Q: The target is UPF0122 protein FN1394 from Fusobacterium nucleatum subsp. nucleatum: MILDEFVEIANLLEIYSSLLSEKQKEYLEDHFENDLSLSEIAKNNNVSRQAIYDNIKRGVALLYDYEDKLKFYQMKKNIRKELVDLKEDFTKENLEKIIENLL

The starting minibinder is: SSSAGSDADNREMAELLLDLANQLAKELGPEQAAKLMVKLYLKGAFPSLSNKQLDELVKDFAKDFEKAKDDEERIKAIMKAIKKAFKKAAQ

Here is the predicted structure of the unmutated complex.
């Protein structure tokens, strides 16, 4: 449960990090990709632990809001599955179904 | 920034797309097969792209693909198209 959410947030960060402010991106990457604690991030940036927590919480909410609106993670997963399935059973009919649904 | 975190993922997808394009090339030839497979992926992954944006991305991809001398260059052309598509869709 907690590990699944951590991995999900890391995936969203990988997709959407360019849409965040530079400082917010840095804090999220430190915590979710580089495994720094909130206390370590706070010390490194000379701010309170609570300020780091609040910023990270807002950043995570933005990542989920971007995904809710844009769906890049979900759509990438969906199309990848369709193309993997096509590779496993490559027929003109299966390809045409994908074309009809998308194009 | 986004390219650093997703290069391995984009490469894996580009390899899948090239493999499918090679199978489809028996029917359409290599260029048209590659254009179709890239177009399907970009539309599927980035549904917010307009038809004009998608057509431009596929046209740019086709120029790079035509010049590619081997599969590594073909993979890189596909990865470049995916990265361009992400940037356009995220605007």
């Amino acid at each position: 449960m907690i590990l699944d959410e951590f991995v999900e947030i890391a995936n969203l960060l990988e997709i959407y990090s360019s849409l965040l402010s530079e400082k917010q991106k840095e804090y999220l990457e430190d915590h979710f990709e580089n495994d720094l604690s909130l206390s370590e991030i706070a010390k490194n940036n000379n701010v309170s632990r609570q300020a780091i927590y609040d910023n990270i919480k807002r950043g995570v909410a933005l990542l989920y809001d971007y995904e809710d609106k844009l769906k890049f993670y979900q759509m990438k997963k969906n199309i990848r599955k369709e193309l993997v399935d096509l590779k496993e059973d490559f027929t003109k009919e299966n390809l045409e179904k994908i074309i009809e649904n998308l194009l | 920034s986004s390219s650093a975190g997703s290069d391995a993922d984009n490469r894996e997808m580009a390899e899948l797309l090239l493999d499918l394009a090679n199978q489809l090339a028996k029917e359409l030839g290599p260029e048209q097969a590659a254009k179709l497979m890239v177009k399907l992926y970009l539309k599927g992954a980035f549904p917010s792209l307009s038809n004009k944006q998608l057509d431009e991305l596929v046209k740019d991809f086709a120029k790079d693909f035509e010049k590619a001398k081997d599969d590594e260059e073909r993979i890189k052309a596909i990865m470049k198209a995916i990265k361009k598509a992400f940037k356009k869709a995220a605007q």

A: All structures and outcomes here come from computation, and none from experiment.

Q: What do the binder substitutions L20M, Q23V and F86M do?

A: L20 lies against target L83, L86, K87 and F90, Q23 against target F90, and F86 against target I15 and F72. The variant ranks far lower than its parent, the starting design, and has no reliable pose. Disturbing two hydrophobic patches at once may be responsible.

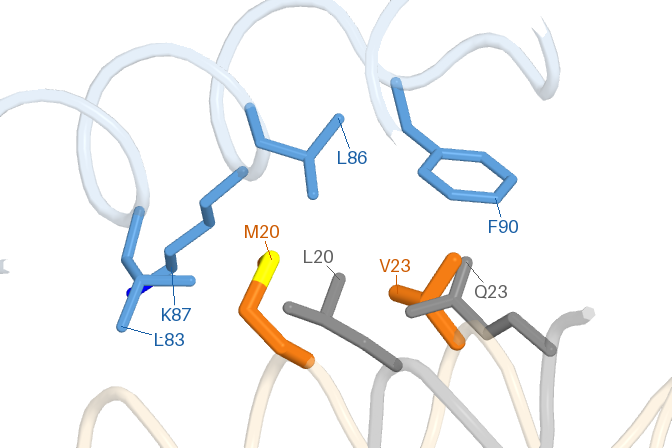
Binder L20M and Q23V beside target L83, L86, K87 and F90, with old side chains gray, new ones orange and target residues blue. In every panel, a dashed line is a polar contact in that particular model; the text goes by what most predictions agree on, which may be fewer bonds.

Q: What about L36Q, G44I and A81L?

A: L36 rests on target I99, G44 grazes target M75, I79 and L102, and binder A81 makes no lasting contact. This step is predicted to be very harmful and is dropped. The pose is uncertain, but glutamine may suit the nonpolar surface poorly, and isoleucine may not fit where glycine does.

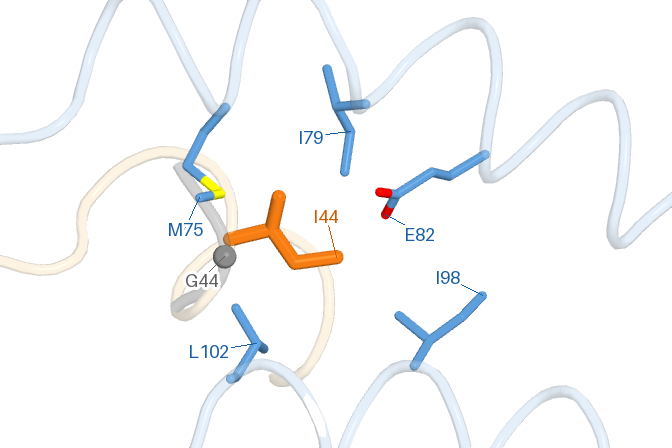
Binder G44I with target M75, I79, E82, I98 and L102.

Q: And L20F, Y41V and A89Y?

A: L20 sits among target L83, L86, K87 and F90, Y41 covers target I79 and L83, and A89 meets target F72. The result is expected to be a much weaker binder, so the parent stays. With no dependable pose, crowding by the new rings or a gap left by valine is only a guess.

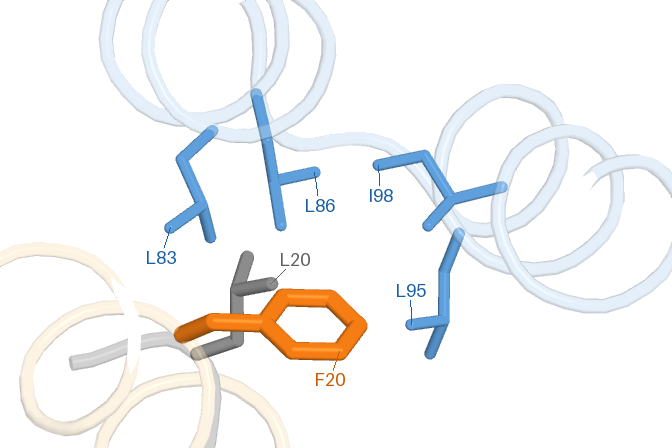
Binder L20F with target L83, L86, L95 and I98, the old binder superimposed on the new pose.

Q: How do S6Y, M13E and Q23Y fare?

A: All are in the binder's first helix. S6 touches target E14 and makes a backbone hydrogen bond to it, M13 leans on target R80, and Q23 on target F90. The variant ranks higher and becomes the parent. Y6 now reaches target I15, Y23 stays on target F90, and E13 forms a salt bridge with target K76. An acid plausibly suits this basic patch, though either tyrosine could contribute.

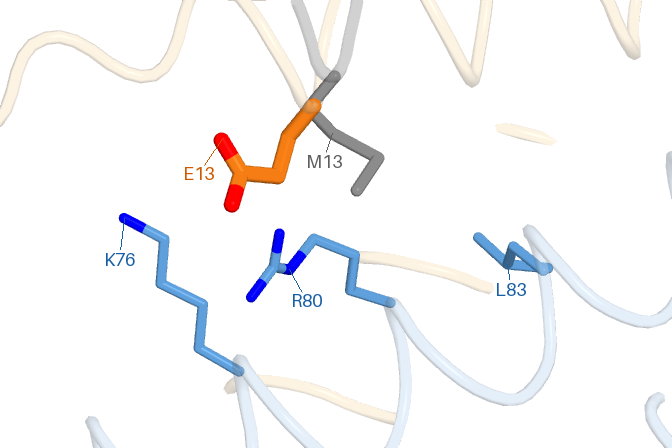
Binder M13E near target K76, R80 and L83.

Q: What happens with L16I, L24F and G44M?

A: L16 contacts target L83, V84 and K87, L24 contacts target F90 and L95, and G44 skims target M75, I79 and L102. The variant underperforms badly in silico and is discarded. Its placement is unclear, but these sites may have little room for altered branching or extra bulk.

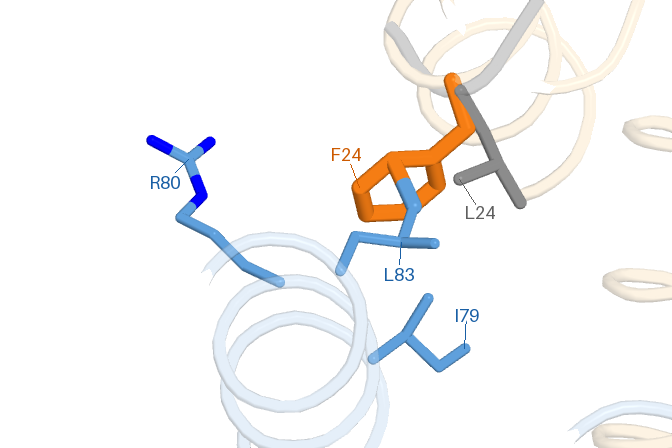
Binder L24F with target I79, R80 and L83, the old binder overlaid on the new pose.

Q: What about Y6S, K35E and F46Y?

A: Y6 touches target I15, binder K35 has no regular partner, and F46, in a binder loop, lies on target F72. This design outperforms the parent in silico and replaces it. S6 only brushes target E14, while Y46 keeps the ring contact and hydrogen bonds to target K76. Binder Y41 also hydrogen bonds to that lysine, binder A45 settles against it, and F86 gains target L19. Closer engagement of the lysine may explain the gain, but no substitution is isolated.

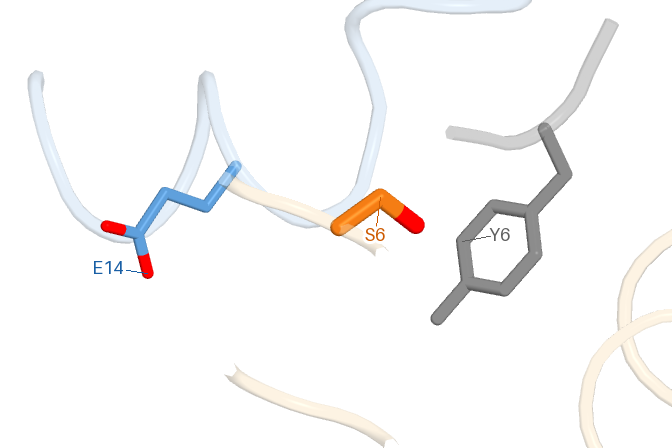
Binder Y6S near target E14, the old binder superimposed on the new pose.

Q: And A4V, Y23P and K59E?

A: Y23 rests on target F90, while binder A4 and K59 have no persistent contacts. The step is predicted to be slightly helpful and is carried forward. P23 still meets target F90, V4 grazes target E14 and E29, and binder E59 finds no partner. The contacts do not explain the small gain, and proline usually strains a helix.

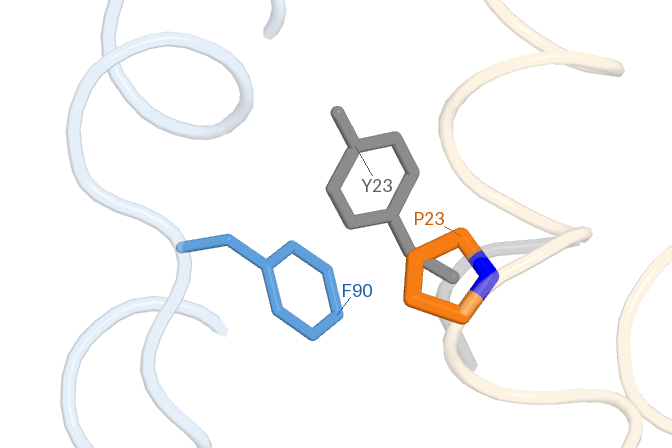
Binder Y23P beside target F90.

Q: What do G5D, E13L and L20V do?

A: G5 brushes target E14, E13 pairs with target R80 in this parent, and L20 spans target L83, L86, K87 and F90. The variant ranks lower and is not kept. Binder D5 remains marginal, L13 touches target R80 without a salt bridge, and V20 no longer reaches target L83 or F90. Binder E12 also loses its bridge to that arginine. Lost charge pairing and valine's shorter reach are both plausible causes.

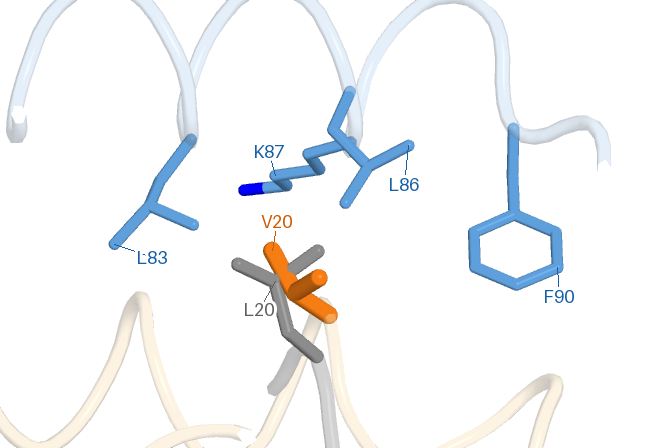
Binder L20V among target L83, L86, K87 and F90.

Q: How about E13M, P23Q and Y46F, which restore starting residues?

A: E13 bridges to target R80, P23 touches target F90, and Y46 touches target F72. The design is expected to be a weaker binder, so the parent stands. Each replacement keeps the same neighbor, but methionine cannot form the salt bridge, and Y41 loses its hydrogen bond to target K76. Poorer polar pairing with the basic patch may account for the drop.

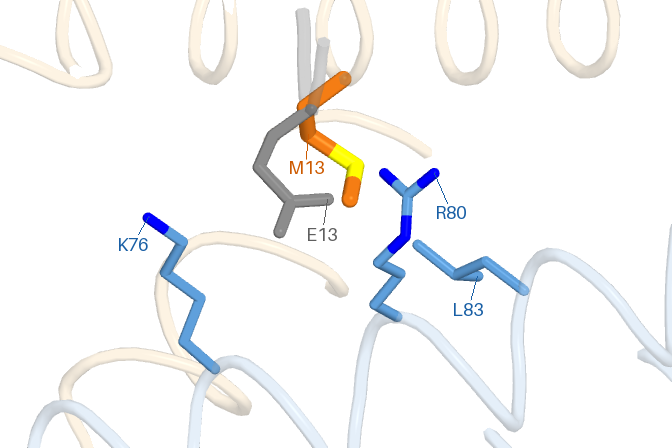
Binder E13M near target K76, R80 and L83.

Q: What if G5D and L20V come with E13F?

A: Again G5 skims target E14, E13 pairs with target R80, and L20 contacts target L83, L86, K87 and F90. This combination underperforms in silico and is set aside. D5 bridges to target K25 but approaches the like-charged target E29, F13 lies on target K76 and R80, and V20 misses target L83 and F90. The new contacts apparently cannot make up for losing the acid and the leucine together.

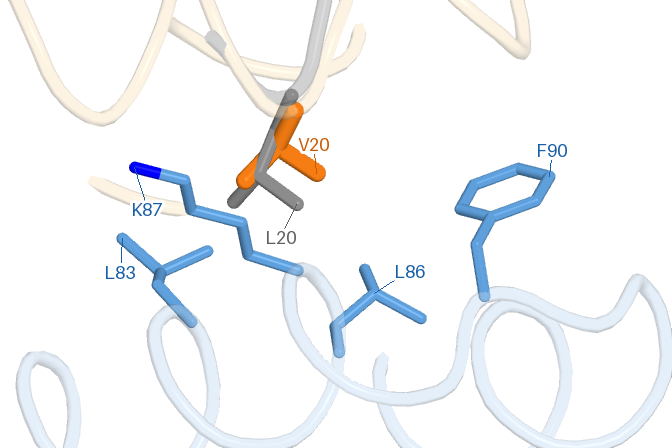
Binder L20V with target L83, L86, K87 and F90.

Q: What comes of E12K, G44A and A45K?

A: E12 forms a salt bridge with target R80, G44 lightly touches target M75, I79 and L102, and A45 sits against target K76. The variant ranks far lower, leaving the parent in place. No trustworthy pose emerges. The basic patch may repel both lysines, and even alanine might crowd binder position 44.

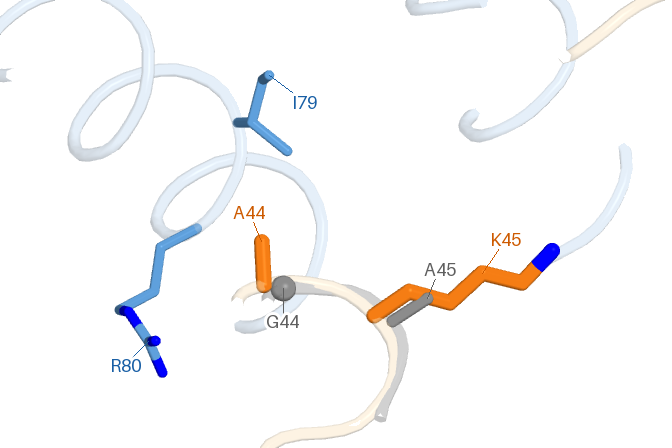
Binder G44A and A45K with target I79 and R80, the old binder overlaid on the new pose.

Q: And E12D, E27Y and Y41Q?

A: E12 pairs with target R80, E27 just reaches target K92, and Y41 covers target I79 and L83 while hydrogen bonding to target K76. These substitutions are predicted to be very harmful together and are rejected. The pose is unresolved, but glutamine lacks the ring's broad packing surface, and aspartate may be too short for the bridge.

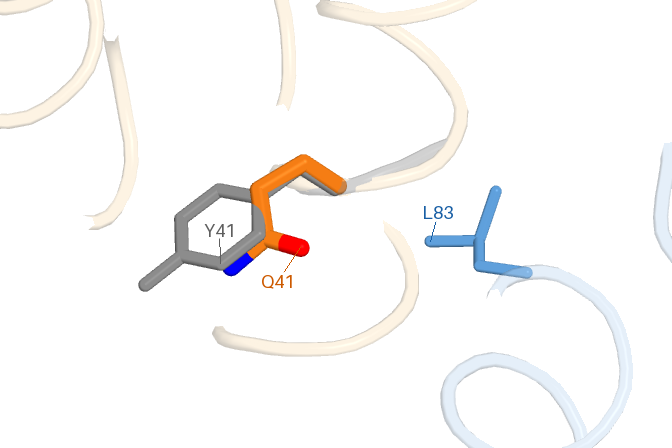
Binder Y41Q near target L83, the old binder superimposed on the new pose.

Q: How do L20V, K39N and A45M fare?

A: L20 nestles among target L83, L86, K87 and F90, K39 lies along target L103, and A45 meets target K76. A much weaker binder is expected, and the parent is retained. V20 keeps only target K87, binder N39 has no stable contact, and M45 touches target F72, M75 and K76. Despite some gains along the first helix, L36 loses target I99 and Y41 loses target L83. The binder seems to shift at the expense of its hydrophobic packing.

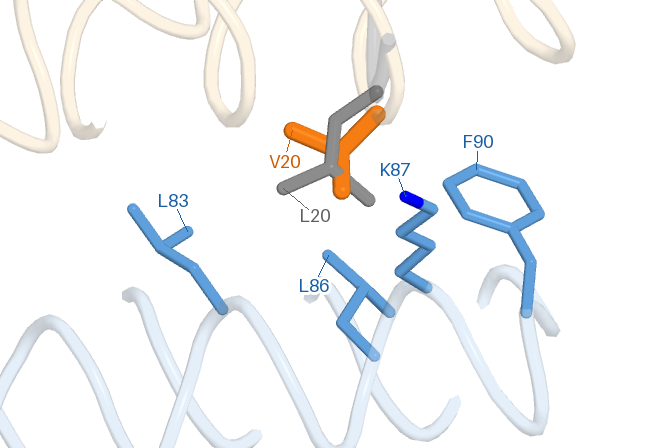
Binder L20V beside target L83, L86, K87 and F90.

Q: What about V4A, P23Q and F86P?

A: V4 grazes target E14 and E29, P23 touches target F90, and F86 contacts target I15, Y16, L19 and F72. The step is predicted to be harmless, ranking about level with the parent, which stays. Binder A4 has no steady contact, Q23 keeps target F90, and P86 retains only target I15. Y41 also loses its hydrogen bond to target K76. Either the lost contacts matter little, or new ones from the binder's N-terminal serines to target N11, E33 and N34 compensate.

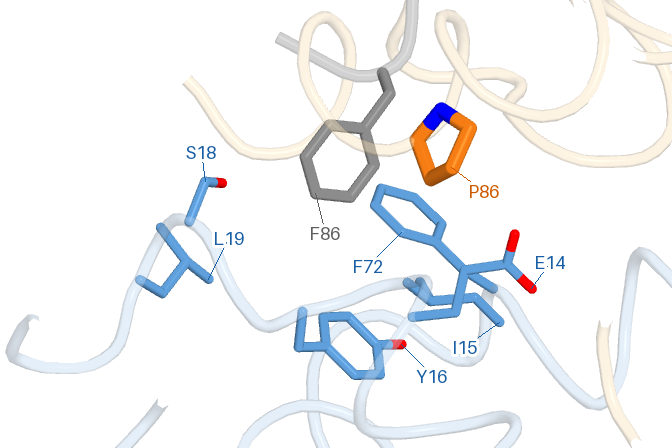
Binder F86P with target E14, I15, Y16, S18, L19 and F72.

Q: Which design is best overall?

A: The parent from the seventh step, which carries A4V, M13E, Q23P, K35E, F46Y and K59E relative to the start. It ranks far higher than the starting design, and its modelled interface is moderately confident. Its sequence is: SSSVGSDADNREEAELLLDLANPLAKELGPEQAAELMVKLYLKGAYPSLSNKQLDELVEDFAKDFEKAKDDEERIKAIMKAIKKAFKKAAQ

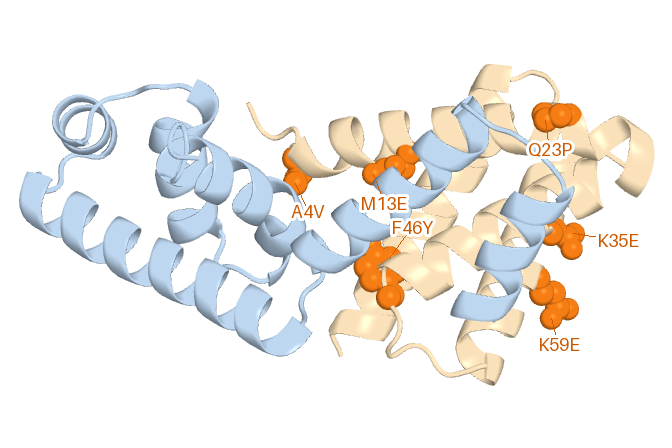
The whole final complex, with the target pale blue, the binder pale orange and side chains that differ from the start as orange spheres.

Q: What does this target want from a binder?

A: The predictions favor close-fitting hydrophobic contacts with the target's C-terminal region. Binder leucines 16, 20 and 24 cover the target from L83 to L95, binder L36 and L40 cover target I98, I99 and L103, and the ring of binder Y41 lies on target I79 and L83. Beside this core, they favor acids at binder positions 9, 12, 13 and 19, facing target K76, R80 and K87, and a tyrosine at binder position 46 against target F72. Binder positions 23 and 86 appear more tolerant.

The predictions disfavor replacing binder L20 or Y41, enlarging binder G44 or A45, and removing acids or adding lysines opposite the basic patch. Because every step combines substitutions, each of these preferences remains an inference.